Scientist: The target is 5-hydroxyisourate hydrolase from Candidatus Kentron sp. LFY: MSSISLHVLDTTEGAPASGLLVTLKLLAEPSRGGVLICQEITDADGRIRELLPQGGQGGLYHISIAPRDHSWPFYPNIEFEIMVDEDRHHHIPLVLSRYGFFSACMPS

The starting nanobody, numbered sequentially along its chain, is: EVQLVESGGGLVQAGGFLRLSCELRGSTFDGVIMAWFRQAPGKEREFVAGMGYEAYYEEFVKGRFTISRDNAKSTVYLQMSSLKPEDTAIYFCARPKRKKMSISNGEYAYWGRGTQVTVSS

The two are predicted to dock like this:
Amino acid sequence: MSSISLHVLDTTEGAPASGLLVTLKLLAEPSRGGVLICQEITDADGRIRELLPQGGQGGLYHISIAPRDHSWPFYPNIEFEIMVDEDRHHHIPLVLSRYGFFSACMPS
Amino acid sequence: EVQLVESGGGLVQAGGFLRLSCELRGSTFDGVIMAWFRQAPGKEREFVAGMGYEAYYEEFVKGRFTISRDNAKSTVYLQMSSLKPEDTAIYFCARPKRKKMSISNGEYAYWGRGTQVTVSS
Repeated sequence: MSSISLHVLDTTEGAPASGLLVTLKLLAEPSRGGVLICQEITDADGRIRELLPQGGQGGLYHISIAPRDHSWPFYPNIEFEIMVDEDRHHHIPLVLSRYGFFSACMPS
Repeated sequence: EVQLVESGGGLVQAGGFLRLSCELRGSTFDGVIMAWFRQAPGKEREFVAGMGYEAYYEEFVKGRFTISRDNAKSTVYLQMSSLKPEDTAIYFCARPKRKKMSISNGEYAYWGRGTQVTVSS
């Protein structure tokens, strides 16, 4: 049984990225539509602690992240796919700057 | 204590219409995310539609069902049209544990008692 958490930091502001709309979908194949799992807003610390709560299935997930007010000038939306391992927690950090972003997950 | 009260179910012929209501009592309605689930005999509760930051519908009801809200009445509605025998189920409204719209019933803390919808052929 698998789980996912998310933490978004905005290095342009030096602050957590709160209030972002995050959409999680489960996919059968890369870059093919998917089934909605949930939608949630990052909290004041820029986190979603249980985007996929413990007990989730492993597999291919699509994550979409965007501000609700369309305030990101270069990246209006950030989307990526991840392969979630069985029986591990996947903490996903996202560090955003004006012209870049990166993430590095180490599942536990 | 928070209560969710569904109404508007009943018996209707295929192709017919029903409007379900879910009234929130014992709490403020502002900013509330609400969802409709249904449970047919012998099956698990399944997500039907949610009202959150935007309306979301499962594919099997898309184009036939419409979710809406009336903040003055603290009520969420499910307008059902073009009803099919396969829509026969107990319909529940639910409120999530936190500001999250999810297809998973485990993410919901408060549930109504449900209202029966029966669609005859």

Colleague: Every structure and binding outcome here is a computer prediction, not a measurement.

Scientist: The first step changes the binder's CDR3: lysine 100 to tyrosine, serine 102 to aspartate and glutamate 107 to leucine. Is predicted binding stronger?

Colleague: No, far weaker, with no reliable pose. Originally, Lys100 forms a salt bridge with target Glu40 and hydrogen-bonds to the target's Glu50 and Leu51 backbone. Ser102 bonds to target Ile37's backbone, and Glu107 rests against target Pro53. Removing a positive charge near Glu40 may hurt.

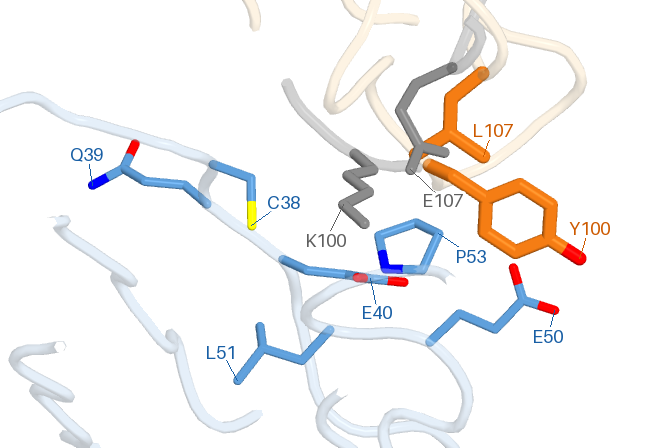
Lysine 100 to tyrosine and glutamate 107 to leucine, overlaid on the earlier pose near target Glu40 and Pro53, with old side chains gray, new ones orange and target residues blue. Dashes in these pictures mark polar contacts in a single prediction; a bond that most other predictions lack is treated as absent in the text.

Scientist: Do lysine 100 to histidine and methionine 101 to leucine strengthen or weaken the grip?

Colleague: They greatly weaken the predicted grip, leaving placement uncertain. Met101 originally pairs backbones with target Gln39, which leucine could also do. Histidine, shorter than lysine and mostly neutral, is the likelier problem.

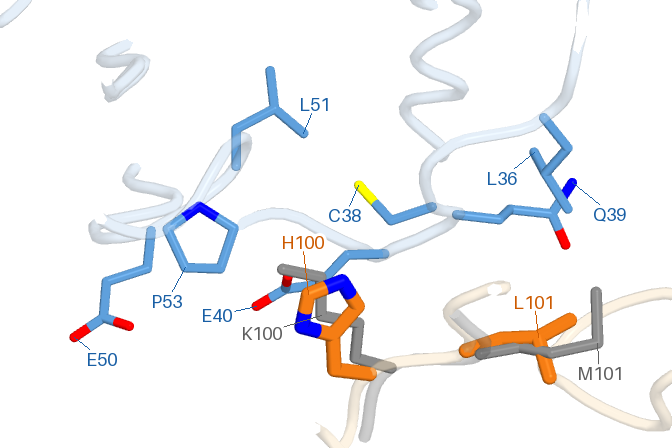
Lysine 100 to histidine and methionine 101 to leucine, near target Gln39 and Glu40.

Scientist: Where does glycine 52 to leucine, in CDR2, stand against the running best?

Colleague: Ahead in predicted binding, so it becomes the running best. Glycine makes no lasting contact, whereas leucine nestles against target Gln39, Glu40 and Ile41, probably filling empty space. The binder's Lys99 also gains packing and backbone pairing with target Ile41, and Met101 now leans on target Gln39.

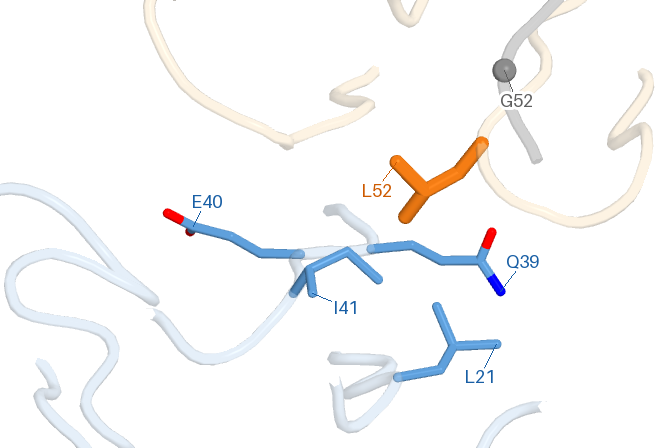
Glycine 52 to leucine, beside target Gln39, Glu40 and Ile41.

Scientist: With tyrosine 53 to valine, tyrosine 56 to tryptophan and methionine 101 to asparagine, does binding drop?

Colleague: Yes, predicted binding drops sharply, and no convincing pose emerges. In the running best, Tyr53 covers target Leu21, Ile41 and Arg68, while Tyr56 lies on target Leu36. Valine may be too small for that broad patch, though any of the edits could contribute.

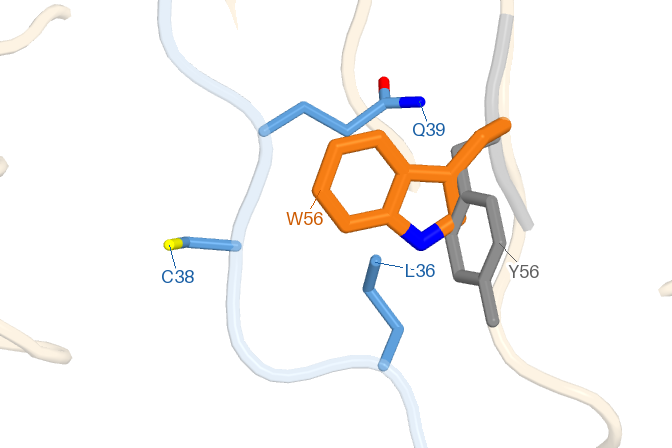
Tyrosine 56 to tryptophan, overlaid on the earlier pose near target Leu36.

Scientist: Do alanine 55 to proline and isoleucine 103 to valine give stronger binding?

Colleague: Yes, it is predicted to be stronger, and both carry forward. Position 55 has no stable target contact either way. Val103 preserves isoleucine's packing against target Leu36 and Ile37 and its backbone bond to Ile37. Proline might stiffen CDR2, but the contacts don't explain the gain.

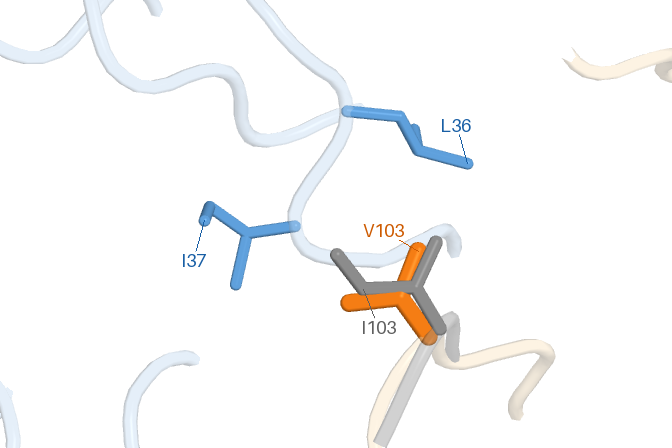
Isoleucine 103 to valine, beside target Leu36 and Ile37.

Scientist: How do leucine 52 to isoleucine, lysine 99 to isoleucine and serine 102 to proline affect the grip?

Colleague: The modelled grip is much weaker, without a dependable pose. Ser102 only grazes target Ile37 and Cys38 in the running best, but its neighbours pair backbones with that strand. Proline could distort this pairing, although the edits at 52 and 99 also alter residues touching target Ile41.

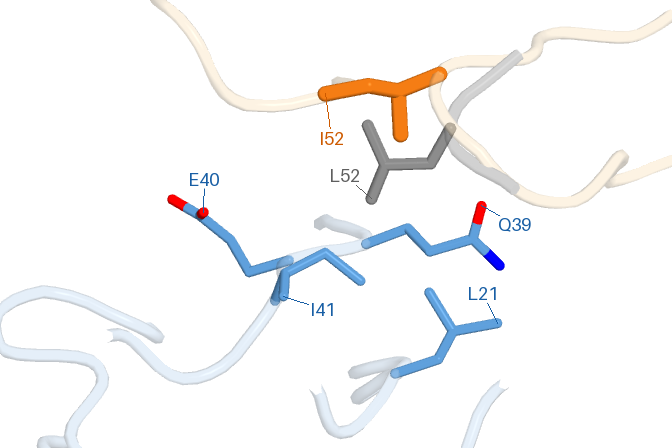
Leucine 52 to isoleucine, near target Leu21, Gln39, Glu40 and Ile41.

Scientist: Where do tyrosine 56 to tryptophan, serine 102 to isoleucine and glutamate 107 to methionine leave us?

Colleague: Far behind the running best in predicted binding, with no trustworthy placement. Tryptophan might crowd target Leu36, where Tyr56 sits. The other edits replace lightly engaged polar residues with hydrophobic ones, so the cause is unresolved.

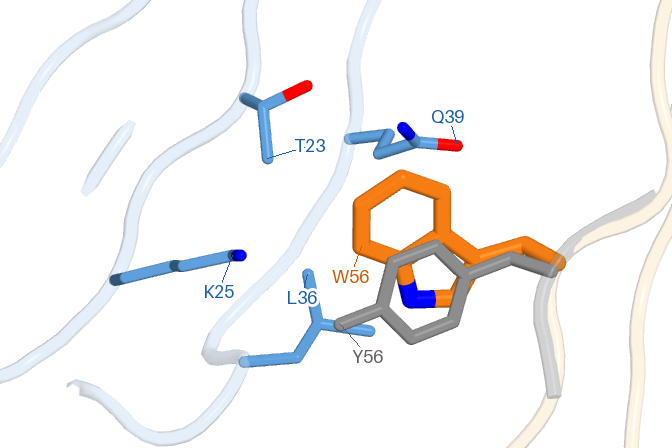
Tyrosine 56 to tryptophan, overlaid on the earlier pose near target Lys25 and Leu36.

Scientist: Does binding fall with leucine 52 to isoleucine, tyrosine 53 to phenylalanine and lysine 100 to serine?

Colleague: Yes, it is predicted to fall, though a pose survives. Ile52 loses contact with target Glu40. Phe53 lacks the hydroxyl that bonds to target Gly19's backbone. Ser100 still touches target Glu40 but gives up the salt bridge and the bonds to Glu50 and Leu51. Each loss could matter.

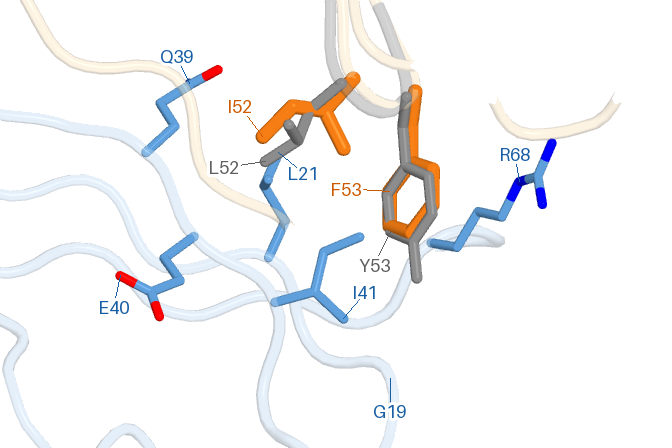
Tyrosine 53 to phenylalanine and leucine 52 to isoleucine, near target Gly19, Leu21, Glu40 and Ile41.

Scientist: Is binding stronger with arginine 98 to threonine, methionine 101 to leucine and serine 102 to threonine?

Colleague: No, it is predicted to be far weaker. Leu101 retains methionine's contacts, and Thr102 gains a bond to target Ile37's backbone. However, Arg98's salt bridge with target Glu40 disappears. Tyr53 also loses hold of target Gly19 and Leu21, and Lys99 its backbone bond to target Ile41.

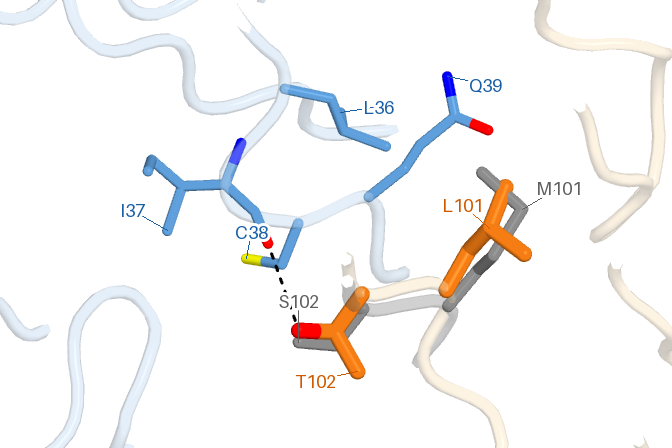
Methionine 101 to leucine and serine 102 to threonine, beside target Ile37, Cys38 and Gln39.

Scientist: Does arginine 98 to asparagine, alone, tighten or loosen the grip?

Colleague: It greatly loosens the predicted grip. Short, neutral asparagine cannot replace the bridge to target Glu40. The same Tyr53 and Lys99 contacts vanish, despite Tyr53 gaining a bond to target Arg68. This suggests Arg98 helps seat both loops.

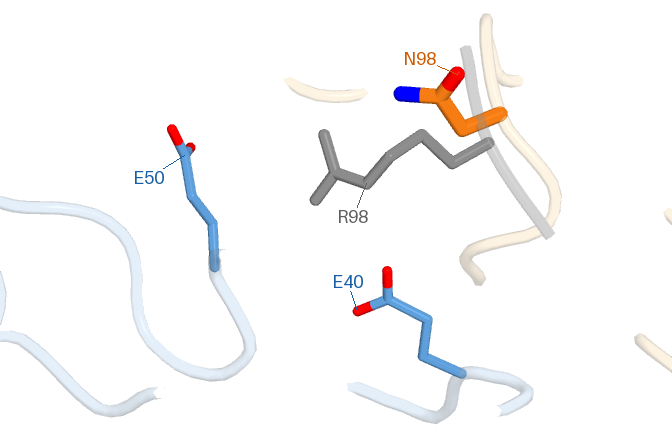
Arginine 98 to asparagine, near target Glu40 and Glu50.

Scientist: How do leucine 52 to phenylalanine and glutamate 107 to glutamine compare with the running best?

Colleague: They fall far behind in the prediction. Phe52 touches the same target residues as leucine, and position 107 still only brushes target Pro53. Yet Tyr53 loses its bond to target Gly19, and Lys99 its packing on target Ile41. Perhaps the larger ring displaces its neighbours.

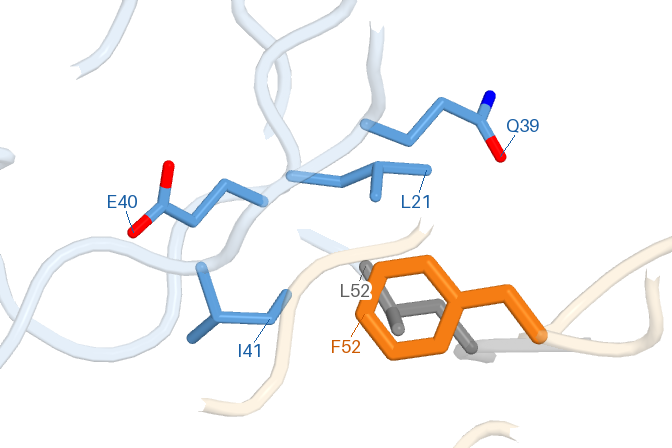
Leucine 52 to phenylalanine, beside target Leu21, Gln39, Glu40 and Ile41.

Scientist: With tyrosine 53 to phenylalanine, methionine 101 to tyrosine and valine 103 to isoleucine, does binding decline?

Colleague: Yes, steeply in the model, which finds no reliable pose. Phe53 and Ile103 each appear in earlier bound poses, so suspicion falls on bulky Tyr101 beside target Gln39, or on the combination.

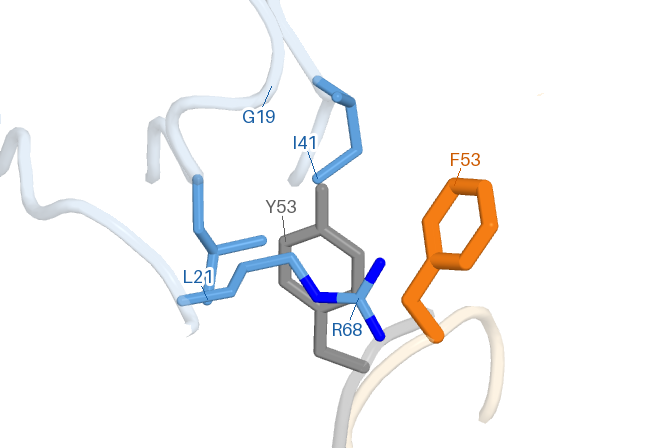
Tyrosine 53 to phenylalanine, near target Gly19, Leu21, Ile41 and Arg68.

Scientist: Do tyrosine 56 to phenylalanine, arginine 98 to leucine and valine 103 to glutamine improve binding?

Colleague: No, predicted binding is far weaker and the pose unresolved. Leucine cannot form Arg98's bridge to target Glu40, and polar glutamine probably suits the target's hydrophobic Leu36 and Ile37 less well than valine.

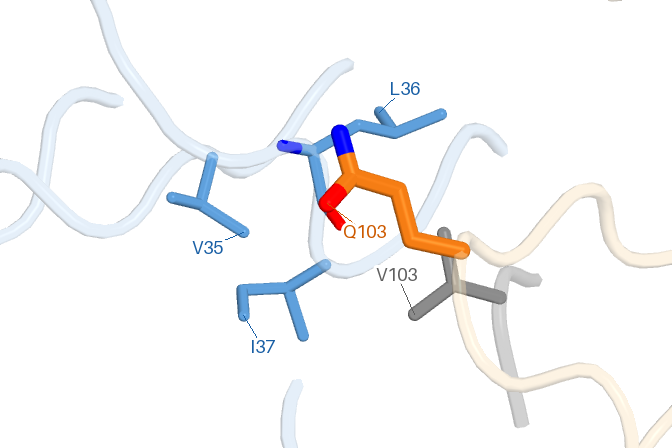
Valine 103 to glutamine, near target Leu36 and Ile37.

Scientist: What do glycine 31 to aspartate, tyrosine 57 to serine and methionine 101 to leucine do to the grip?

Colleague: They strengthen the predicted grip, and all join the running best. Asp31 in CDR1 forms a salt bridge with target Arg68, where glycine offers nothing. Position 57 stays off the target. Leu101 keeps the backbone bond to target Gln39, while Tyr56 takes over packing there. The new bridge is a plausible cause, but it isn't isolated.

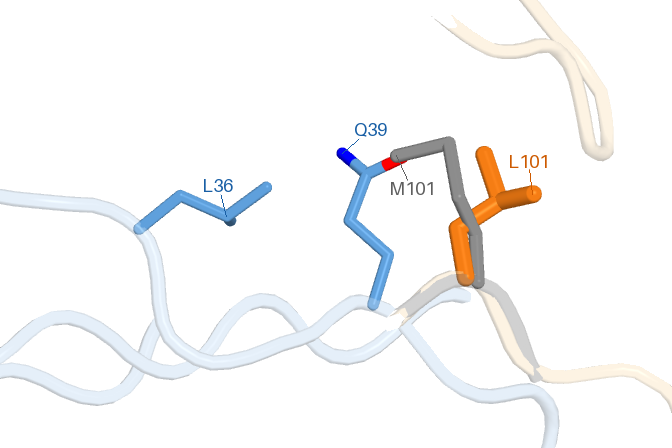
Methionine 101 to leucine, near target Leu36 and Gln39.

Scientist: Where do leucine 52 to arginine, tyrosine 56 to phenylalanine and glutamate 107 to valine stand?

Colleague: Far behind the running best in predicted binding, with no credible placement. Arginine may bury a charge where Leu52 meets target Leu21 and Ile41, though the other edits could contribute.

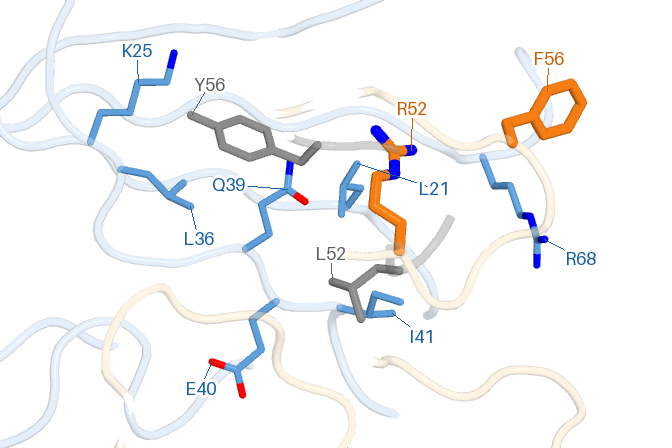
Leucine 52 to arginine and tyrosine 56 to phenylalanine, overlaid on the earlier pose near target Leu21, Leu36 and Ile41.

Scientist: Does binding drop with leucine 52 to serine and lysine 99 to tyrosine?

Colleague: Yes, the predicted drop is large. Ser52 trades leucine's packing for a hydrogen bond to target Gln39. Tyr99 touches target Ile41 but loses the backbone pairing, and Tyr53 slips off target Gly19 and Ile41. The new polar contacts apparently cannot compensate.

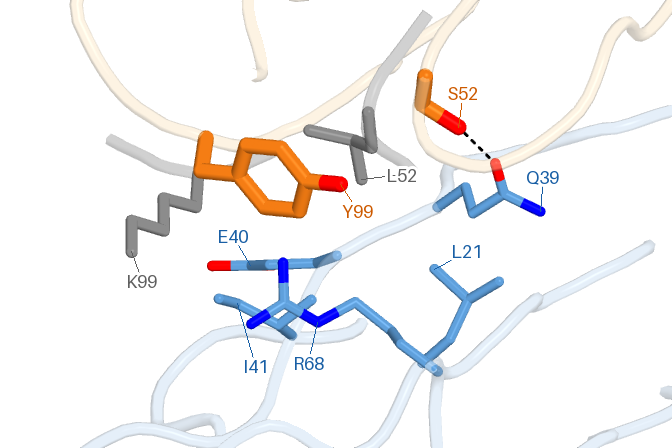
Leucine 52 to serine and lysine 99 to tyrosine, near target Gln39 and Ile41.

Scientist: Is binding stronger with aspartate 31 to asparagine, leucine 52 to glutamate and tyrosine 56 to leucine?

Colleague: No, it is predicted to be far weaker. Asn31 loses the bridge to target Arg68, and Glu52 only skims target Leu21 and Ile41, probably a poor setting for an acid. Leu56 keeps tyrosine's contacts, but Tyr53 loses target Gly19.

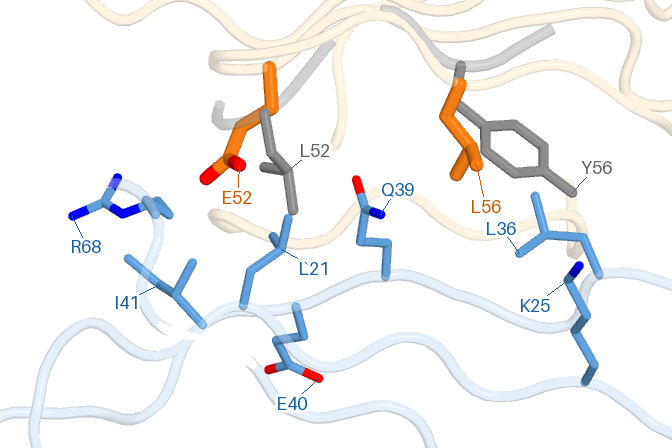
Leucine 52 to glutamate and tyrosine 56 to leucine, near target Leu21, Leu36 and Ile41.

Scientist: Which design is best overall?

Colleague: The one carrying Asp31, Leu52, Pro55, Ser57, Leu101 and Val103, with a confidently modelled interface and far stronger predicted binding than the start: EVQLVESGGGLVQAGGFLRLSCELRGSTFDDVIMAWFRQAPGKEREFVAGMLYEPYSEEFVKGRFTISRDNAKSTVYLQMSSLKPEDTAIYFCARPKRKKLSVSNGEYAYWGRGTQVTVSS

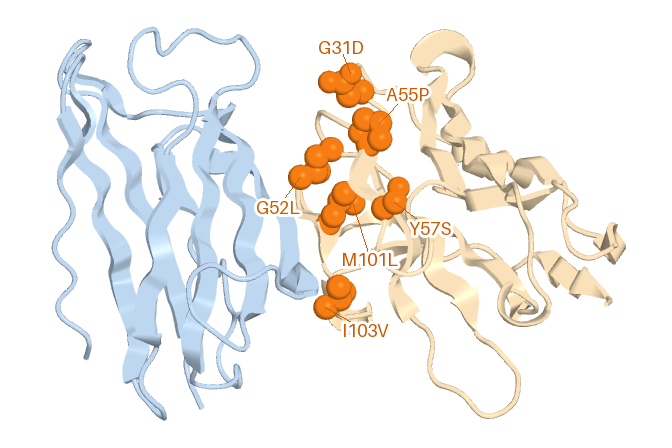
The final complex, with the target pale blue, the binder pale orange and side chains changed from the start as orange spheres.

Scientist: What does this target want from a binder?

Colleague: The predictions favor long, positive side chains at binder positions 98 and 100, facing target Glu40, and backbone pairing from 99, 101 and 103 along the target strand from Ile37 to Ile41. They favor leucine at 52 and tyrosine at 53 over target Leu21 and Ile41, with Tyr56 and a compact hydrophobic residue at 103 against target Leu36. An acid at 31 appears to suit target Arg68.

The clearest thing to avoid is losing Arg98. With less certainty, since these edits come in groups, the predictions also disfavor replacing Lys100, removing Tyr53's hydroxyl, or putting polar, charged or aromatic residues at 52.